Client: The target is a DUF4878 domain-containing protein from unclassified Prevotella.

Target sequence: MRNILFCAAFGLLAMGCSDKDPRDMAAEAAKAYYDSLMAGGYGFFVDGVYRSDSIPSSYRDQLVVNAKMYVYELKEEHNGVNDIRIVRSSADSVSKVTNVFLMLCFGDSVNEEIVVPMVEKDGKWLMK

Starting minibinder sequence: NDDDDEREIRKLARKARFVSYRFGAIVFKNKNPKNFAKMFRILQLLQTLEIYLEQGDITSARKRLEKIQKLVSELEEQ

Consultant: All the structures and binding outcomes we discuss are computed predictions, not measurements.

Client: The binder's Thr48, in helix 2, rests against target Ile114 and Val115 and hydrogen-bonds to the Val115 backbone. Does predicted binding get worse or better with Thr48Ser?

Consultant: Worse, most likely, so the starting design remains the parent, the best design so far. Serine keeps the hydrogen bond and the Val115 contact but loses Ile114. The missing methyl group probably costs some packing, even though binder Tyr52 now reaches Val115.

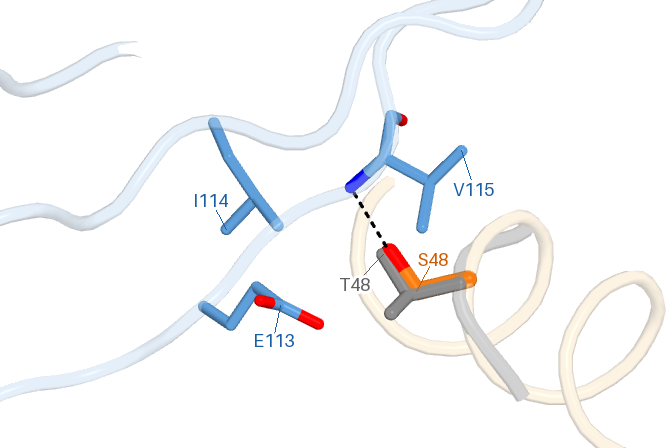
Thr48Ser, with the old side chain in gray, the new one in orange and target Glu113, Ile114 and Val115 in blue. Throughout, dashed lines are the polar contacts of just the one model drawn; only those that persist from model to model count as bonds in the text.

Client: Binder Arg41, also in helix 2, lies against target Tyr70 and Leu74 and forms a salt bridge with Glu112. Does Arg41Tyr lose or gain affinity relative to the parent?

Consultant: It is predicted to lose a great deal, so Arg41 stays. The candidate cannot be placed reliably on the target, leaving no new contacts to interpret. Presumably a rigid, neutral ring cannot replace a flexible chain with a positively charged tip.

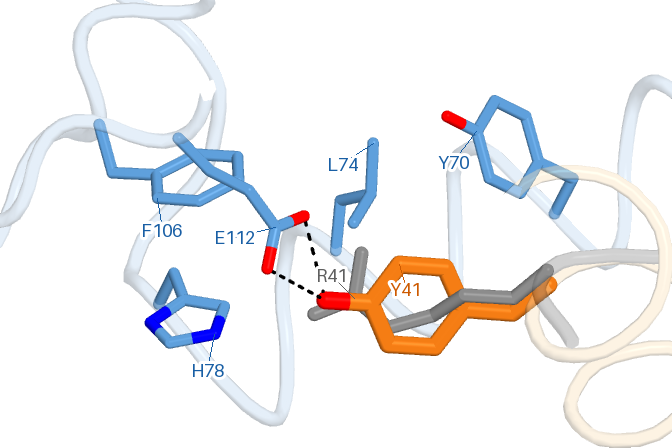
Arg41Tyr, shown with target Tyr70, Leu74 and Glu112.

Client: Lys67, in the binder's helix 3, only grazes target His78 and Glu112. Is binding lost with Lys67Ile?

Consultant: Yes, predicted binding declines, and the change is dropped. Isoleucine retains just a faint contact with Glu112. Lysine's positive charge may help near that acidic residue even without a close pairing.

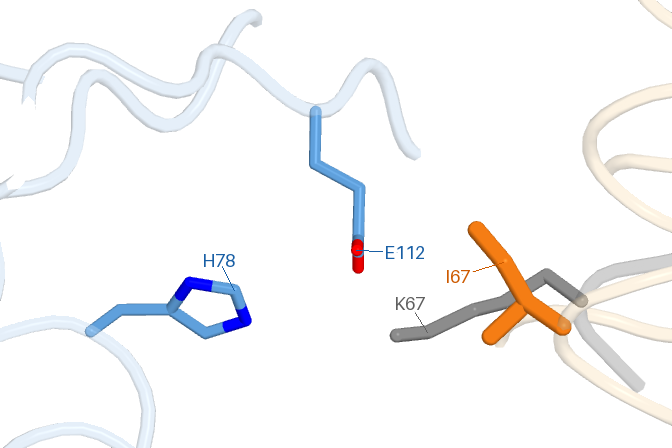
Lys67Ile beside target His78 and Glu112.

Client: Would Lys67Leu, replacing the same loosely engaged lysine, be a gain or a loss for binding?

Consultant: A predicted loss, so Lys67 remains. Leucine also just brushes target Glu112. Two differently shaped hydrophobic residues both fall short, which suggests that lysine's charge or reach is what matters.

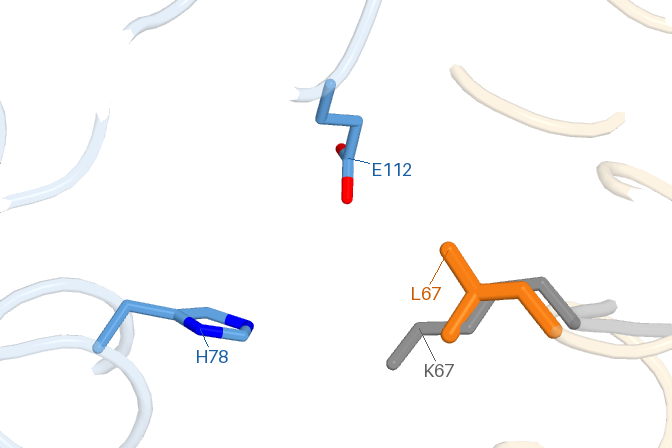
Lys67Leu beside target His78 and Glu112.

Client: Back to binder Arg41, with its packing against target Tyr70 and Leu74 and its bridge to Glu112. Does binding get worse or better with Arg41Gln?

Consultant: Far worse, the predictions say, and the parent stands. Again no trustworthy bound arrangement emerges. Glutamine is polar and flexible, but shorter and uncharged. Together with the tyrosine result, this implies that the site needs arginine's combination of length and charge.

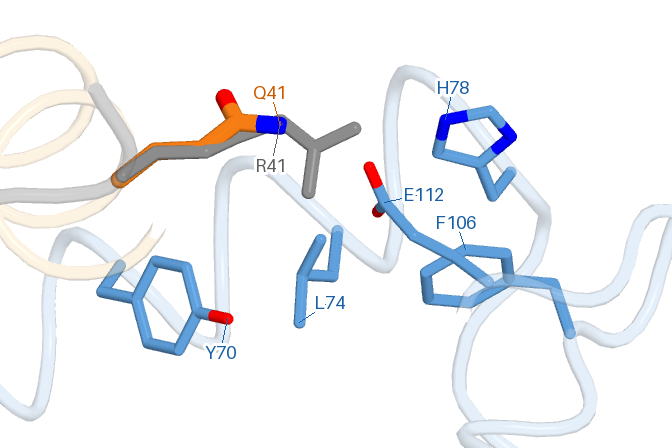
Arg41Gln, shown with target Tyr70, Leu74 and Glu112.

Client: Ala37, in the binder's helix 2, sits against target Met69 and Glu73. Does Ala37Gly lose or gain affinity?

Consultant: It gains predicted affinity by a large margin and becomes the parent. Glycine only skims target Met69, Tyr70 and Glu73, but its neighbours shift. Binder Phe40 gains packing against target Asn66 and Ala67, and binder Phe36 moves from Asn66 to Met69. Hydrogen bonds from binder Gln44 to target Tyr70 and from binder Gln55 to target Arg88 disappear. Glycine usually destabilizes a helix, but here removing a methyl group may let the binder settle more snugly against the target helix.

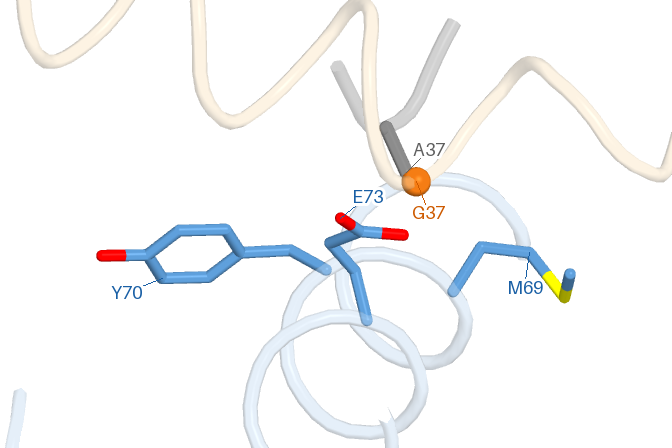
Ala37Gly facing target Met69, Tyr70 and Glu73.

Client: Binder Lys34, earlier in helix 2, makes only glancing contact with target Met69. Is binding lost with Lys34Ile?

Consultant: No, it's predicted to be preserved, and the parent keeps lysine. Isoleucine is just as marginal against Met69, so its hydrophobic surface probably goes unused. A hydrogen bond from binder Arg41 to target His78 is lost without evident cost.

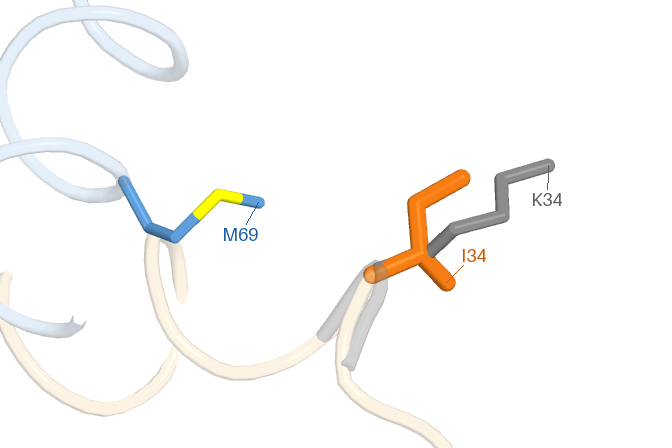
Lys34Ile near target Met69.

Client: Phe36, in the binder's helix 2, now leans on target Met69. Would Phe36Leu be a gain or a loss?

Consultant: A gain in predicted binding, so Leu36 joins Gly37 in the parent. Leucine leans on the same methionine, so that contact does not require an aromatic ring. The contacts don't explain the improvement itself.

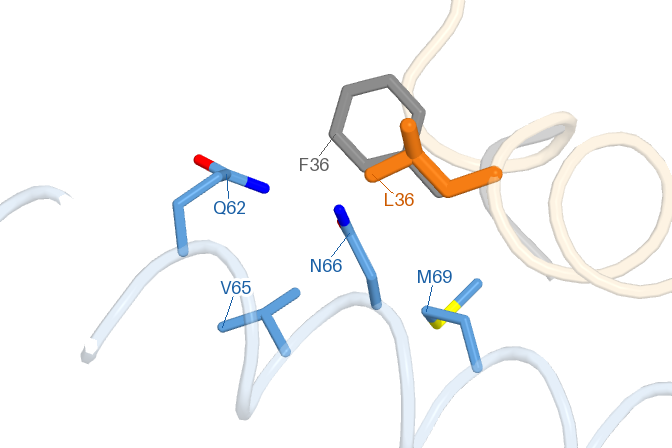
Phe36Leu with target Gln62, Val65, Asn66 and Met69.

Client: Gly56 sits in a binder loop and has no lasting contact with the target. Does binding get worse or better with Gly56Ala?

Consultant: Most likely neither, going by the prediction, so Gly56 stays. Alanine doesn't engage the target either, and the loop seems to tolerate the added methyl group.

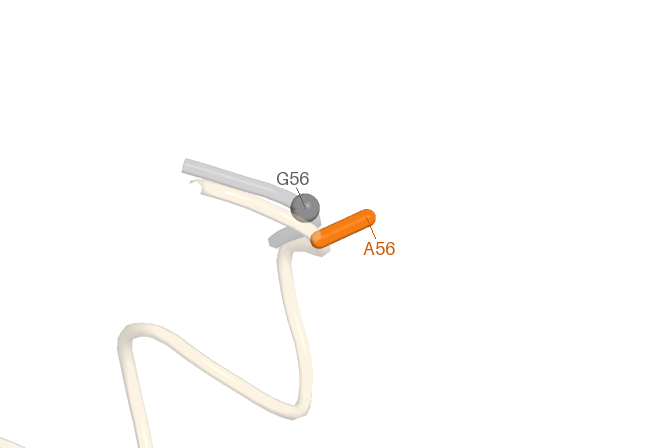
Gly56Ala, with no target residue close enough to draw.

Client: The next candidate is Gly37Leu/Arg64Val/Lys67Asn/Leu71His. In the parent, Gly37 skims target Met69, Tyr70 and Glu73. On binder helix 3, Arg64 hydrogen-bonds to the backbone of target Glu113, Lys67 now forms a salt bridge with target Glu77, and Leu71 grazes that same glutamate. Does it lose or gain affinity?

Consultant: It loses predicted affinity heavily, and none of these changes is kept. Leu37 presses against target Met69, Tyr72 and Glu73, Val64 has no stable contact, Asn67 hydrogen-bonds to target Glu112, and His71 hardly reaches Glu77. New polar contacts form elsewhere, but binder Leu36 comes off target Met69 and binder Phe40 off target Ala67. Bulk at position 37 may wedge the helices apart, and the lost helix 3 interactions may hurt too, but no single change can be blamed.

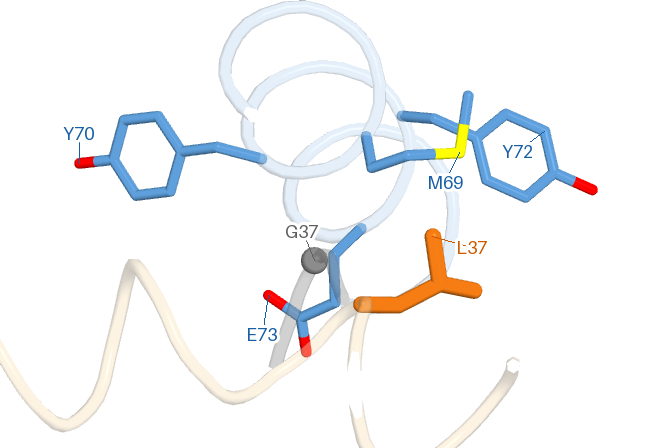
Gly37Leu with target Met69, Tyr70, Tyr72 and Glu73.

Client: Take binder Leu71 alone, with its light touch on target Glu77. Is binding lost with Leu71Arg?

Consultant: Yes, modelled binding declines sharply, so Leu71 stays. Arg71 forms a salt bridge with Glu77, binder Lys38 pairs with target Glu73, and binder Gln44 engages target Tyr70. However, binder Lys67 loses its own bridge to Glu77, and binder Ile51 leaves target Pro117. Arginine may be displacing an existing partner and shifting the binder, so a new salt bridge need not be a net benefit.

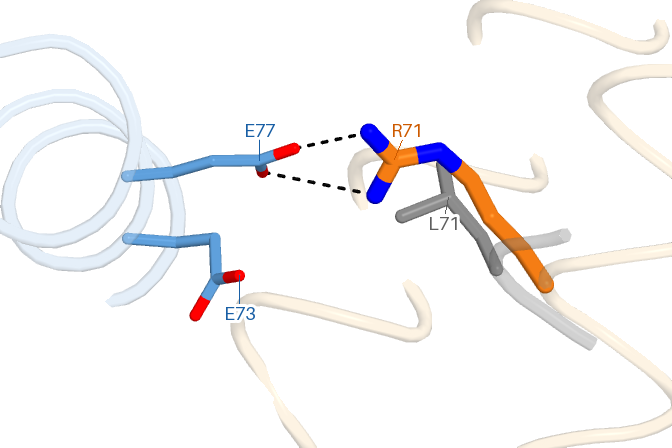
Leu71Arg near target Glu73 and Glu77.

Client: Glu54, late in the binder's helix 2, makes no consistent target contact. Would Glu54Arg be a gain or a loss?

Consultant: Neither one is predicted, and the parent is unchanged. Arginine finds no regular partner either, which probably explains why reversing the charge matters so little.

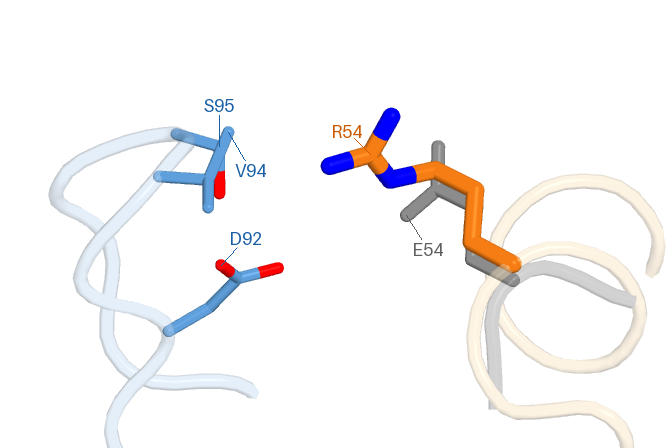
Glu54Arg with target Asp92, Val94 and Ser95.

Client: Now Gln44Ile/Gln47Lys/Thr48Ser/Arg64Lys. On binder helix 2, Gln44 hydrogen-bonds to target Tyr34 and contacts Ile114, Gln47 rests on target Pro117, and Thr48 contacts target Ile114 and Val115, bonding to the latter's backbone. On helix 3, Arg64 bonds to the backbone of target Glu113. Does binding get worse or better?

Consultant: Better, most likely, and on that prediction this candidate becomes the parent. Ile44 nestles against target Tyr70 and Ile114. Lys47 keeps the Pro117 contact and adds a hydrogen bond to the backbone of target Lys128. Ser48 and Lys64 preserve their predecessors' backbone bonds, while binder Arg41 and Lys67 lose salt bridges to target Glu77. Hydrophobic packing at 44 and the added bond at 47 are plausible contributors, but neither is tested alone. Thr48Ser by itself is unfavorable in the starting design, so it may simply be carried along.

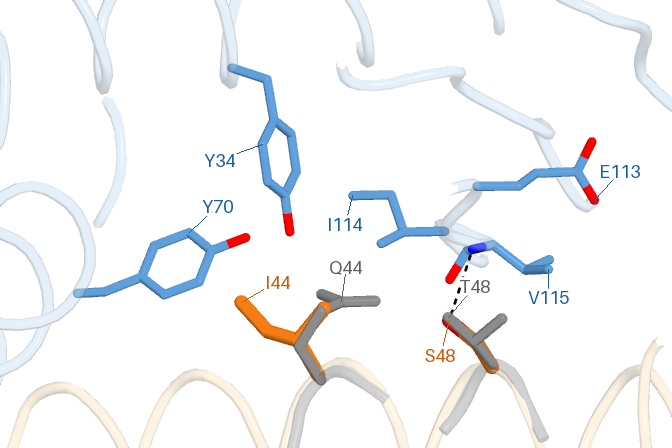
Gln44Ile and Thr48Ser with target Tyr34, Tyr70, Glu113, Ile114 and Val115.

Client: Binder Lys34 still only brushes target Met69. Does Lys34Arg lose or gain affinity relative to this parent?

Consultant: Neither gain nor loss is expected, so lysine stays. Arginine brushes Met69 too. With isoleucine also making little difference, this position looks peripheral to the interface.

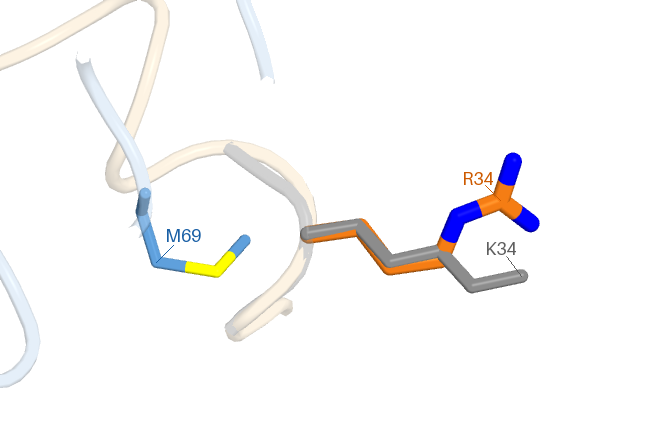
Lys34Arg near target Met69.

Client: Gly24, in the binder's helix 1, has no persistent contact with the target. Is binding lost with Gly24Lys?

Consultant: No, computed binding is preserved, though the change isn't adopted. Lysine makes no lasting contact either, so there appears to be room for it but nothing for it to grip.

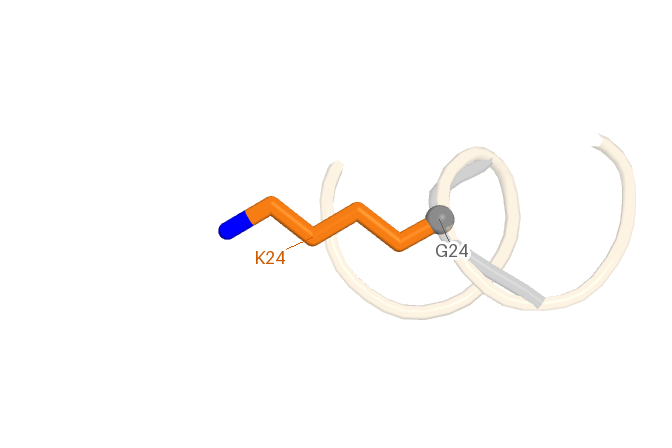
Gly24Lys, with no target residue near enough to show.

Client: Binder Leu36 lies against target Met69. Would Leu36Phe, restoring the original residue, be a gain or a loss?

Consultant: Neither one, by the prediction, so Leu36 stays. Phenylalanine also lies against Met69, and binder Ser48 picks up contact with target Ile114. Leucine's earlier advantage doesn't recur, which suggests that it depends on the surrounding sequence.

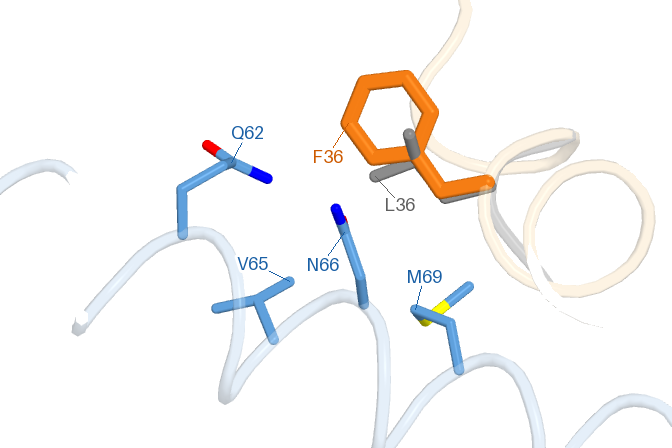
Leu36Phe with target Gln62, Val65, Asn66 and Met69.

Client: Which design comes out best overall?

Consultant: The one carrying Phe36Leu/Ala37Gly/Gln44Ile/Gln47Lys/Thr48Ser/Arg64Lys. It is predicted to bind far better than the starting design, and its interface is modelled with confidence.

Final sequence: NDDDDEREIRKLARKARFVSYRFGAIVFKNKNPKNLGKMFRILILLKSLEIYLEQGDITSARKKLEKIQKLVSELEEQ

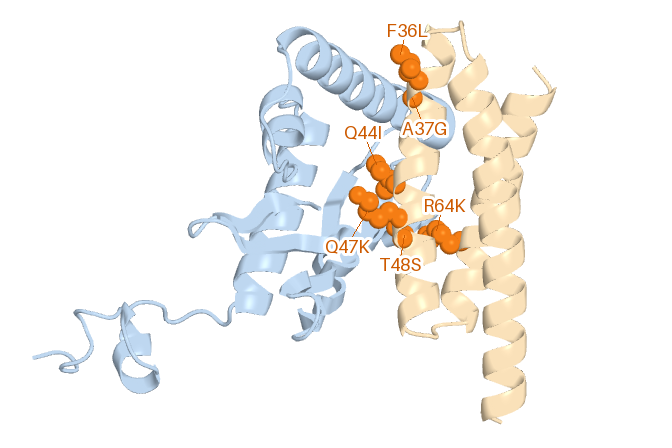
The final complex, with the target in pale blue, the binder in pale orange and side chains that differ from the start as orange spheres.

Client: So what does this target want from a binder?

Consultant: The predictions favor an interface carried by binder helix 2, spanning a helical patch and a set of strands on the target. At the helical patch, they favor a long, positive side chain at binder position 41, where arginine lies along target Tyr70 and Leu74, pairs with Glu73 and Glu112, and hydrogen-bonds to His78. They also favor glycine at 37, apparently letting binder Phe40 fit among target Phe45, Asn66, Ala67 and Tyr70. Either leucine or phenylalanine at 36 covers target Met69.

Toward the strands, the favored design combines hydrophobic packing with hydrogen bonds to the target backbone. Binder Ile44 spans target Tyr70 and Ile114, while binder Ile51 and Tyr52 together cover target Phe101, Val115 and Pro117. Binder Lys47, Ser48 and Lys64 bond to the backbone of target Lys128, Val115 and Glu113, respectively. The changes at 44, 47, 48 and 64 are supported only as a group.

On the binder, the predictions argue against neutral replacements for Arg41, hydrophobic residues at 67, arginine at 71, Thr48Ser on its own and, less certainly, bulk at 37. They show little to gain from the changes tried at 24, 34, 54 and 56, where side chains scarcely meet the target.